A binder for Cas2, the CRISPR-associated endoribonuclease from Desulfovibrionaceae, faces a mixed chemical problem. Exposed backbone needs hydrogen-bond partners, nonpolar side chains need cover, and the charged groups among them must be paired or left in water. The structures and binding outcomes described here were all computed predictions, and none was measured.

Target sequence: MRQTYLIVYDIRDPVRLRRLAKIAEDYGLRMQKSVFQAELEDAELWQMKRRMLGIIDPEEDGIKIFRLCEACEAKRTGAGIGKPELPDRAWHVF

Starting minibinder: MRRFTEEDYKRAEEVVATEEDGNLVIRLYTADGVYYQERYSVAEPVSEEDLEAIEAIFKREIERARRR

Predicted structure:
Amino acid sequence: MRQTYLIVYDIRDPVRLRRLAKIAEDYGLRMQKSVFQAELEDAELWQMKRRMLGIIDPEEDGIKIFRLCEACEAKRTGAGIGKPELPDRAWHVF
Amino acid sequence: MRRFTEEDYKRAEEVVATEEDGNLVIRLYTADGVYYQERYSVAEPVSEEDLEAIEAIFKREIERARRR
Repeated sequence: MRQTYLIVYDIRDPVRLRRLAKIAEDYGLRMQKSVFQAELEDAELWQMKRRMLGIIDPEEDGIKIFRLCEACEAKRTGAGIGKPELPDRAWHVF
Repeated sequence: MRRFTEEDYKRAEEVVATEEDGNLVIRLYTADGVYYQERYSVAEPVSEEDLEAIEAIFKREIERARRR
């Protein structure tokens, strides 16, 4: 079953970053710096993960993969005016 | 218009990642409170840990853009 994923990665080394981005381009499209979107079957997702894990340094790099809801809402961009919501909102997660 | 531009990153003073109504929302704020955003409809909730990680990634990209 094909599903859509957002791949977000934090790679500290420029050489590893370039290598990981090349892998991601085999599967999907760059949305932003360090953000890719890909439509994958389970086998393709597993293959991509294995290739990426072979590149990263687990002590300083990270990869997050989020499944997107294709039936809900198309992704959107926009602009506006407002005050930033500061990171200290996260401290009240408790 | 759908992608943050290099100028957006250079002008950004703050980034916020949050979940709103099942969407992962990333906003880059410039001076005067003008922001640009990307929204992604996610199938599962995004944890606070993941939101913080996303913010850190974009903060790094802001720092890189300021160094040119």

The minibinder began with its third strand paired to target backbone around Arg76 to Gly80, and its second helix lying across target Phe66, Val35 and Asp10. Each variant was made from, and compared with, the best design so far, called the template. Mutations always refer to the binder.

## Variant 1

The mutations p.Val46Phe/p.Ile54Leu/p.Ile57Val/p.Arg60Leu altered the second helix and the loop before it. Val46 and Ile54 had covered target Phe66, Ile57 had met target Tyr9 and Asp10, and Arg60 had formed a salt bridge with that aspartate. The variant ranked far lower and had no reliable binding geometry. Loss of the salt bridge or crowding around the phenylalanine could have contributed.

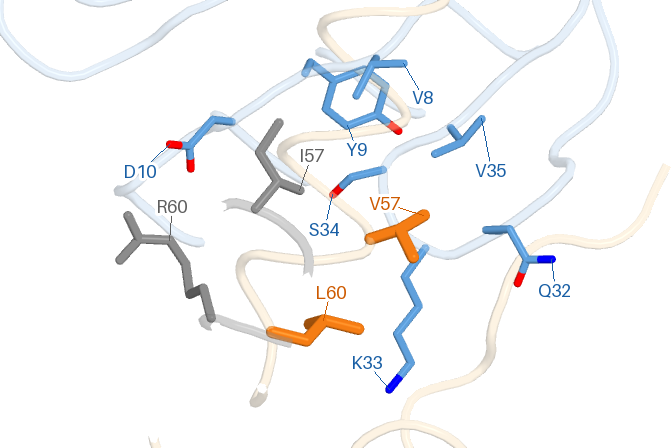
Mutations p.Ile57Val/p.Arg60Leu are overlaid on the earlier pose near target Tyr9 and Asp10, with old side chains gray, new ones orange and target residues blue. Dashes in these pictures mark polar contacts in a single prediction; the text counts only contacts that most of the models share.

## Variant 2

In the N-terminal loop, p.Arg3Lys replaced a residue that hydrogen-bonded to the backbone of target Arg30 and rested against target Met31. The ranking hardly moved. Lysine kept both interactions, suggesting that either long, cationic donor would serve.

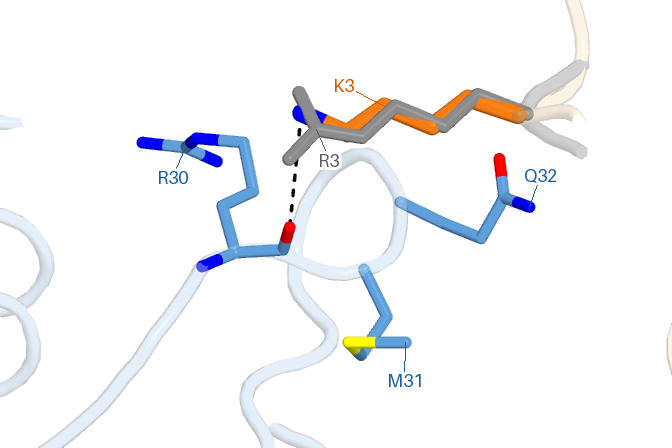
The p.Arg3Lys site is shown with target Arg30, Met31 and Gln32.

## Variant 3

Within the second helix, p.Glu49Thr/p.Asp50Gln/p.Glu52Arg removed acidic groups. Asp50 had paired with target Lys64 and touched target Phe66, while the glutamates made little contact. The set was computed to be strongly unfavorable, and its placement was uncertain. Neutralizing the lysine's partner was a plausible cause, though not an isolated one.

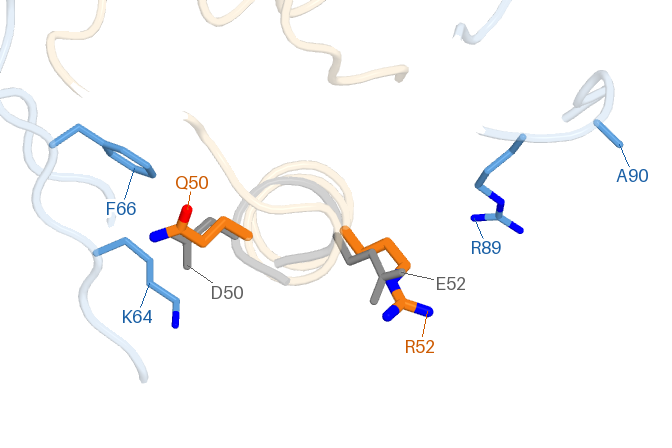
Mutations p.Asp50Gln/p.Glu52Arg appear with target Lys64, Phe66, Arg89 and Ala90.

## Variant 4

On the third strand, p.Glu38Ala shortened a side chain hydrogen-bonded to target Gln32. This variant ranked level with the template. Alanine only grazed the glutamine, but the binder repositioned so that its Tyr40 supplied a hydrogen bond and its Phe58 added contact there, perhaps compensating.

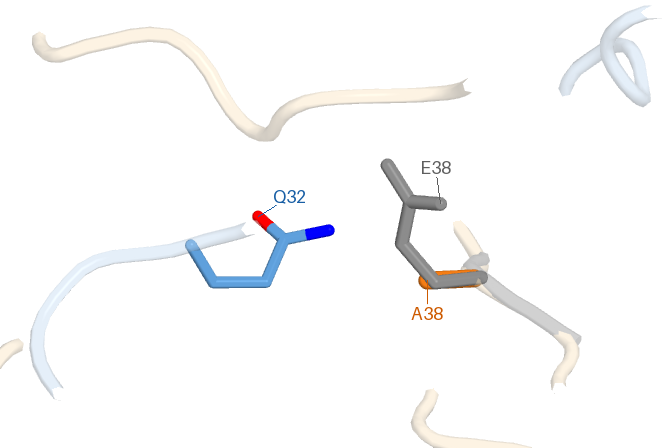
The p.Glu38Ala site is shown beside target Gln32, with the old binder overlaid on the new pose.

## Variant 5

Next came p.Phe4Tyr/p.Leu24Met/p.Tyr36Val. Loop residue Phe4 had lain against target Gln32 and bonded to it through the backbone; on the strands, Leu24 had brushed target Leu6 and Tyr36 had covered target Ala79. The computed effect was neutral. Tyr4 preserved the old interactions, Met24 reached target Phe66, and Val36 largely withdrew, so gains and losses may have cancelled.

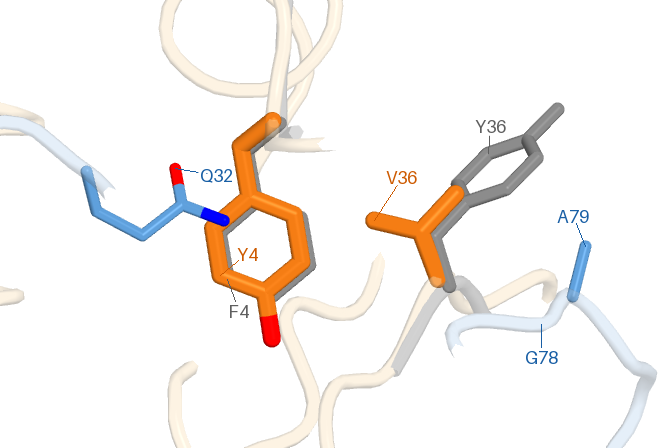
Mutations p.Phe4Tyr/p.Tyr36Val are shown with target Gln32, Gly78 and Ala79.

## Variant 6

At the N-terminus, p.Met1Trp enlarged a residue that scarcely reached target Thr77. The rank was essentially unchanged. Tryptophan settled against the threonine and binder Tyr40 met target Met31, but contact at a presumably mobile chain end may have been worth little.

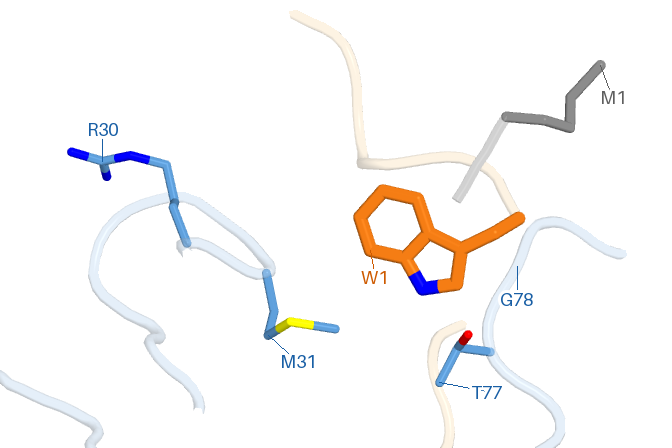
The p.Met1Trp site appears with target Arg30, Met31, Thr77 and Gly78.

## Variant 7

The combination p.Tyr35Met/p.Ala43Met/p.Asp50Glu lengthened the partner of target Lys64 and changed two backbone-pairing residues: strand Tyr35, bonded to target Gly80, and loop Ala43, bonded to target Arg67. It ranked lower, with no dependable model of the complex. Keeping the charge at position 50 was therefore insufficient in this setting, although either methionine might have been responsible.

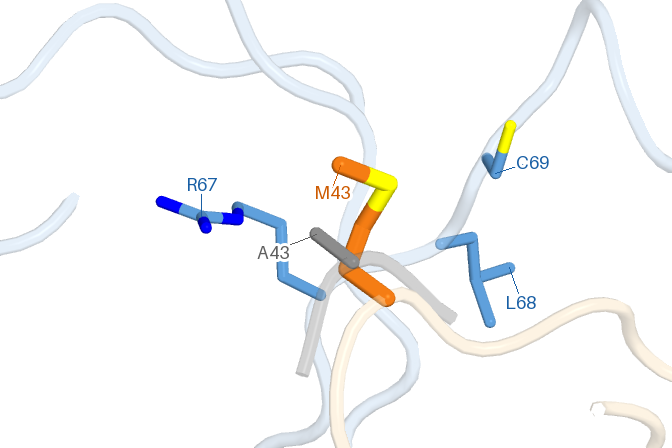
The p.Ala43Met site is shown beside target Arg67, Leu68 and Cys69.

## Variant 8

In p.Tyr9Gln/p.Tyr40Trp/p.Asp50Asn/p.Glu55Asn, strand residue Tyr40 had contacted target Leu6 and Lys75, and Asp50 had paired with target Lys64. Helical Tyr9 had only skimmed target Gln32 and Lys33, and Glu55 target Pro87. The result was computed to be unfavorable, and the pose was unresolved. An oversized ring or the missing charge could have explained it.

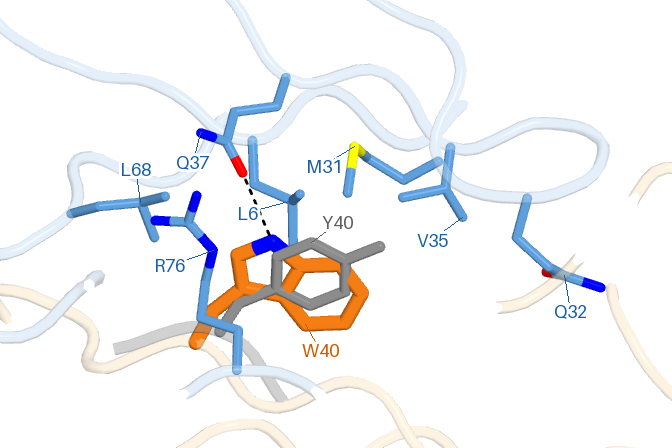
The p.Tyr40Trp site appears among target Leu6, Met31, Gln32 and Leu68.

## Variant 9

With p.Arg3Pro/p.Lys10Arg/p.Glu38His/p.Val42Ala, the affected hydrogen bonds ran from Arg3 to the backbone of target Arg30 and from Glu38 to target Gln32. Lys10 had no lasting partner, and Val42 lightly touched target Phe66 to Cys69. The variant ranked lower and could not be placed with confidence. Proline cannot donate a hydrogen bond, but its share of the loss was unknown.

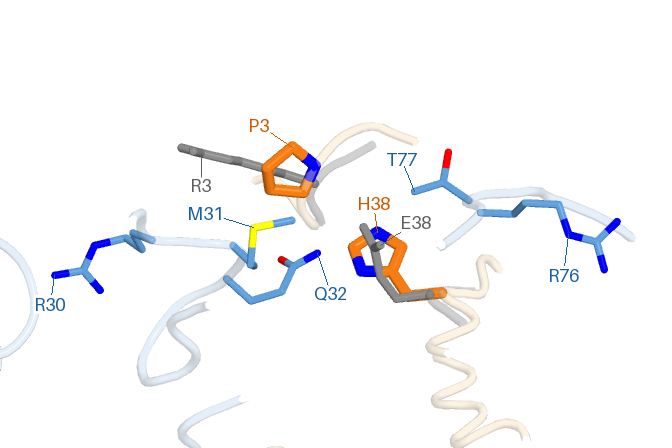
Mutations p.Arg3Pro/p.Glu38His are overlaid on the earlier pose near target Arg30, Met31 and Gln32.

## Variant 10

At the end of the third strand, p.Ser41Pro changed a residue that shared a backbone hydrogen bond with target Cys69 and lay against target Cys72. It ranked higher and became the template. Both interactions survived, while binder Tyr40 gained contact with target Met31 and binder Phe58 with target Gln32. Proline can still accept a hydrogen bond through its carbonyl, and its ring probably held the backbone in a suitable shape.

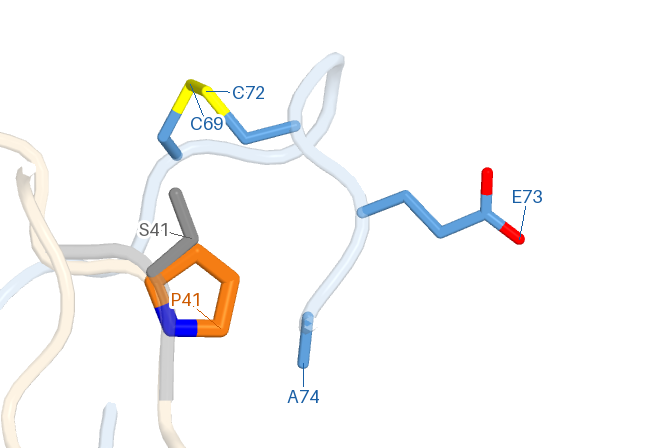
The p.Ser41Pro site is shown with target Cys69, Cys72, Glu73 and Ala74.

## Variant 11

The mutations p.Leu24Phe/p.Tyr29Arg/p.Gly33Ala affected the second strand and following loop. Tyr29 had rested on target Pro84, while Leu24 and Gly33 had grazed target Leu6 and Gly82, respectively. The combination was computed to be unfavorable. Phe24 engaged the leucine, but Arg29 and Ala33 found no stable partners, and the displaced binder lost its Arg3 hydrogen bond. Giving up ring contact with the proline may have contributed.

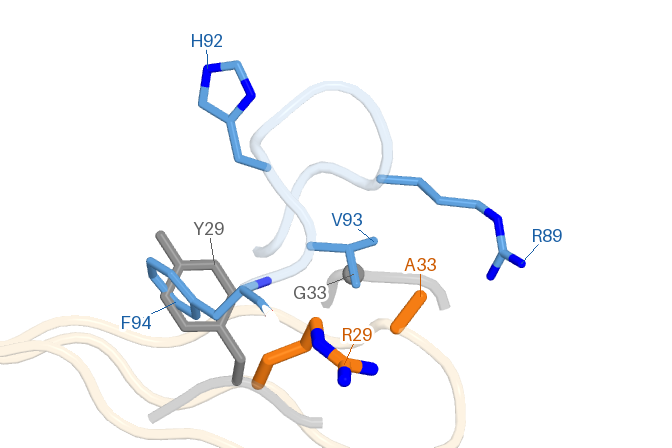
Mutations p.Tyr29Arg/p.Gly33Ala appear near target His92 and Phe94, with the old binder overlaid on the new pose.

## Variant 12

In the first helix and strand, p.Glu6Tyr/p.Glu14Ile/p.Val15Ala/p.Val16Gln replaced the salt-bridge partner of target Lys33, Glu6, and three residues with little or no target contact. The variant ranked lower. The binder moved, none of the new residues held a contact, and its Tyr40 left target Met31. The lost ion pair was a likely factor, though the strand mutations could also have disturbed the fold.

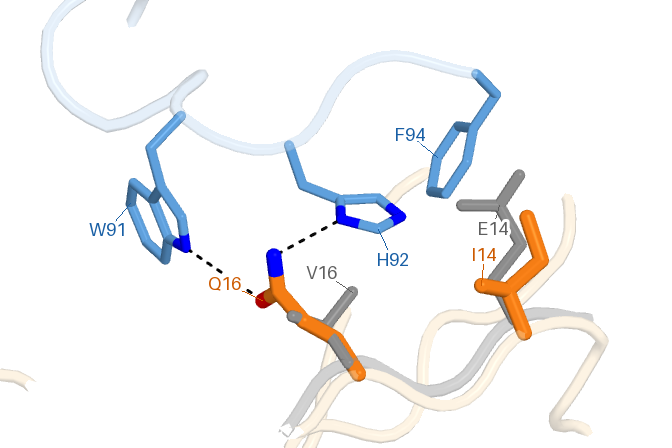
Mutations p.Glu14Ile/p.Val16Gln appear near target Trp91, His92 and Phe94, with the old binder overlaid on the new pose.

## Variant 13

In the second helix, p.Phe58Met replaced a ring lying against target Gln32 and Val35. No appreciable change in rank followed. Methionine made only glancing contact with target Lys33 to Val35, and binder Phe4 lost its backbone hydrogen bond. The ring thus appeared dispensable.

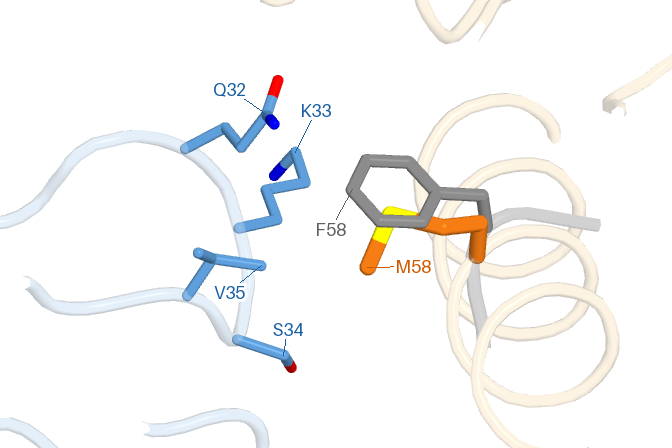
The p.Phe58Met site is shown with target Gln32, Lys33, Ser34 and Val35.

## Variant 14

The same mutation recurred in p.Phe4Leu/p.Glu44Asp/p.Phe58Met. Phe4 and Phe58 had both touched target Gln32, and loop residue Glu44 had paired with target Arg67. This combination ranked far higher and was adopted as the template.

In the rearranged complex, Leu4 contacted target Gln32 and Trp91, Asp44 kept the salt bridge, and Met58 rested on target Val35. Binder Arg2 also engaged the tryptophan, with a backbone hydrogen bond. The smaller leucine may have made room for the target's C-terminal segment. Since p.Phe58Met alone had been neutral, the gain apparently required at least one of the other mutations.

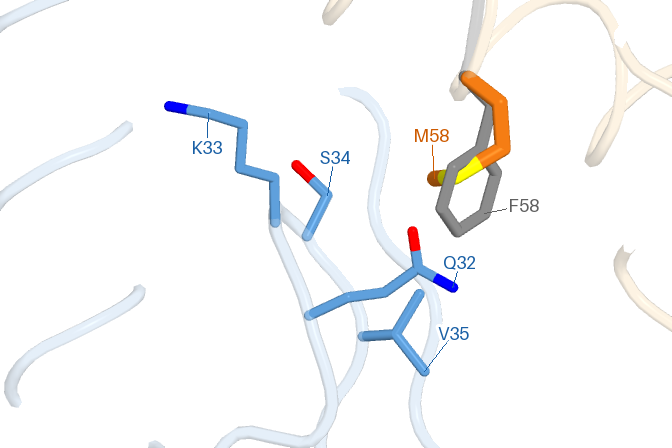
The p.Phe58Met site appears beside target Gln32 to Val35, with the old binder overlaid on the new pose.

## Variant 15

In the first helix, p.Tyr9His changed a residue that by now hydrogen-bonded to target Gln32 and the backbone of target Lys33, while leaning against that lysine. This single mutation was computed to be highly unfavorable. Histidine held no lasting contact, and the binder also lost backbone bonds to target Trp91 and Phe94. The shorter ring probably could not reach the partners of the tyrosine hydroxyl, loosening the neighboring interface.

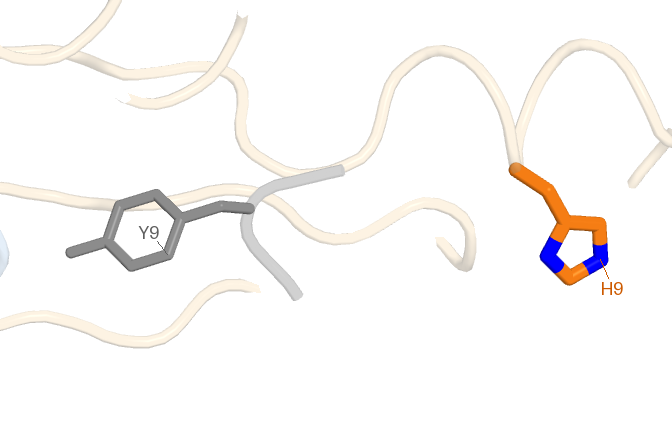
The p.Tyr9His site is shown with the old binder overlaid on the new pose and no target residue close enough to draw.

## Variant 16

The set p.Glu49Asp/p.Ala53Gly/p.Ile54Val/p.Ile57Ala trimmed the second helix. Glu49 had no regular partner; Ala53 had touched target Lys64, Ile54 target Phe66, and Ile57 target Val8 to Asp10. The variant ranked higher, and all four mutations entered the template. Asp49 and Gly53 just reached the lysine, Val54 spanned target Val8 and Phe66, and Ala57 still met the aspartate. Binder Leu24 also gained the phenylalanine. Reduced bulk may have let the helix seat better, though no mutation could be credited individually.

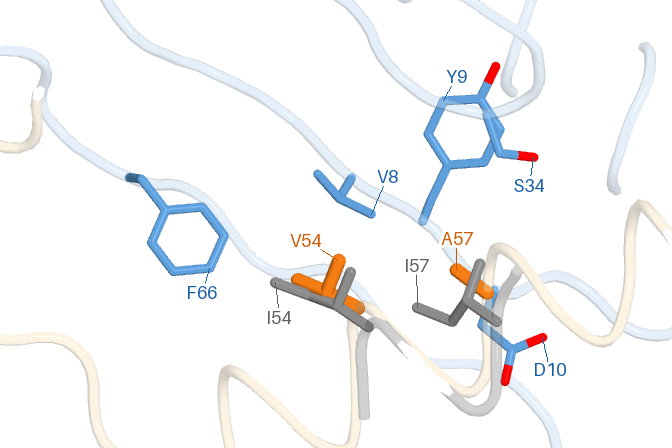
Mutations p.Ile54Val/p.Ile57Ala are shown with target Val8, Tyr9, Asp10 and Phe66.

## Variant 17

The mutations p.Val34Ile/p.Gln37Glu/p.Glu38Thr/p.Glu61Trp fell mostly on the third strand, which now paired with the target's C-terminal segment. Val34 had touched target Trp91, Gln37 had bonded through its backbone to target Ala90, and Glu38 had engaged target Gln32 and Arg89. Helical Glu61 had contacted target Lys33 and Ser34.

The variant ranked much lower. As the binder shifted, Ile34 moved to target Leu86, Glu37 lost its backbone partner, and Thr38 kept a hydrogen bond to the glutamine but lost the salt bridge to the arginine. Trp61 added contact with target Leu17, which seemingly could not offset the disrupted strand pairing.

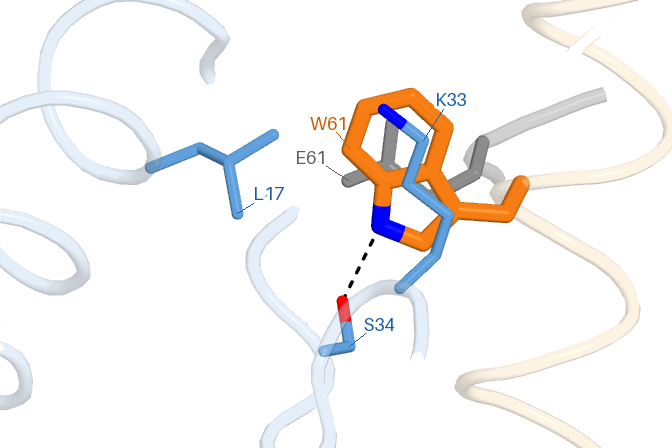
The p.Glu61Trp site appears with target Leu17, Lys33 and Ser34.

## Variant 18

In p.Glu6Arg/p.Tyr9Leu/p.Leu24Gln/p.Val34Thr, Glu6 and Tyr9 had formed the polar network around target Gln32 and Lys33, while Leu24 and Val34 had covered target Phe66 and Trp91, respectively. The combination was computed to be severely unfavorable, leaving no trustworthy pose. Charge repulsion, loss of the tyrosine hydroxyl and polar groups facing aromatic rings were all possible causes.

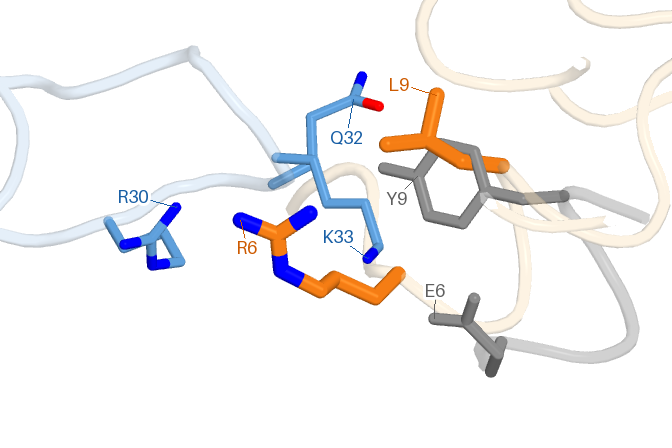
Mutations p.Glu6Arg/p.Tyr9Leu are overlaid on the earlier pose near target Arg30, Gln32 and Lys33.

## Variant 19

In the loop before the second helix, p.Val46Pro replaced a residue nestled against target Phe66. It ranked lower. Proline scarcely reached the ring, and binder Tyr40 lost contact with target Leu68. A new salt bridge from binder Asp49 to target Lys64 apparently did not make up for the poorer nonpolar fit.

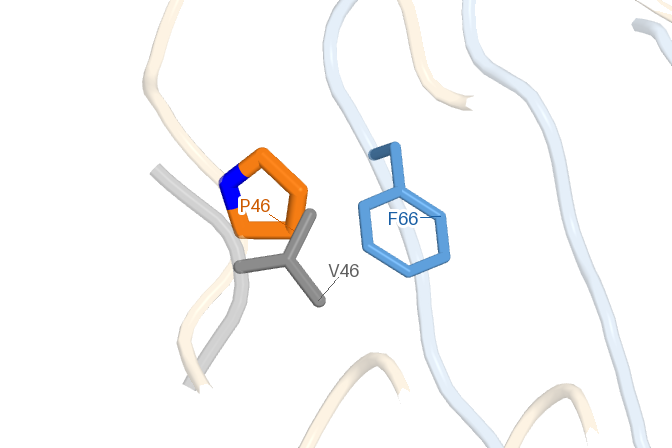
The p.Val46Pro site is shown beside target Phe66.

## What the site favored

Variant 16 was the best design overall, ranking far above the start with a confidently predicted interface. It carried p.Phe4Leu/p.Ser41Pro/p.Glu44Asp/p.Glu49Asp/p.Ala53Gly/p.Ile54Val/p.Ile57Ala/p.Phe58Met.

Final sequence: MRRLTEEDYKRAEEVVATEEDGNLVIRLYTADGVYYQERYPVADPVSEDDLEGVEAAMKREIERARRR

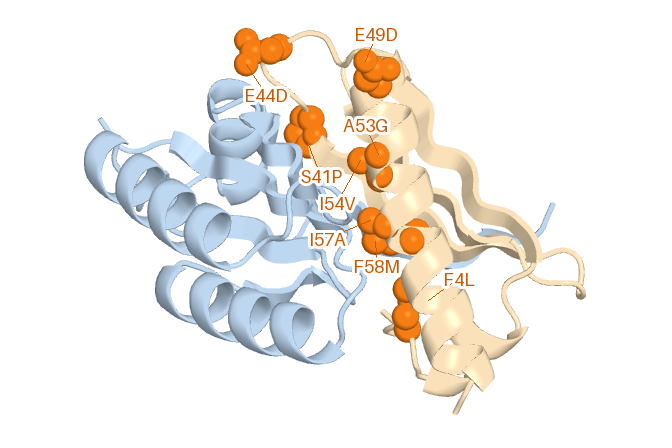
The whole final complex is shown with the target pale blue, the binder pale orange and side chains that differ from the start as orange spheres.

The predictions favored a binder whose residues 33 to 43 paired with target backbone from Asp88 to Phe94 and at Arg67 and Cys69. Single mutations gave the clearest evidence on side chains: proline at position 41, tyrosine at 9 to reach target Gln32 and Lys33, and valine at 46 against target Phe66.

Support for the rest came from combined mutations and modelled contacts. Compact aliphatic residues suited position 4 beside target Trp91 and positions 54 and 57 over target Val8, Phe66 and Asp10, with binder Tyr40 covering target Leu6, Met31 and Leu68. Acidic binder residues at 6, 38, 44 and 50 paired with target Lys33, Arg89, Arg67 and Lys64, respectively, and binder Arg60 with target Asp10.

The predictions argued against shortening the binder's Tyr9, placing proline at 46 or disturbing the strand pairing. More tentatively, they disfavored replacing its Glu6 or Asp50, since every combination that did so ranked lower.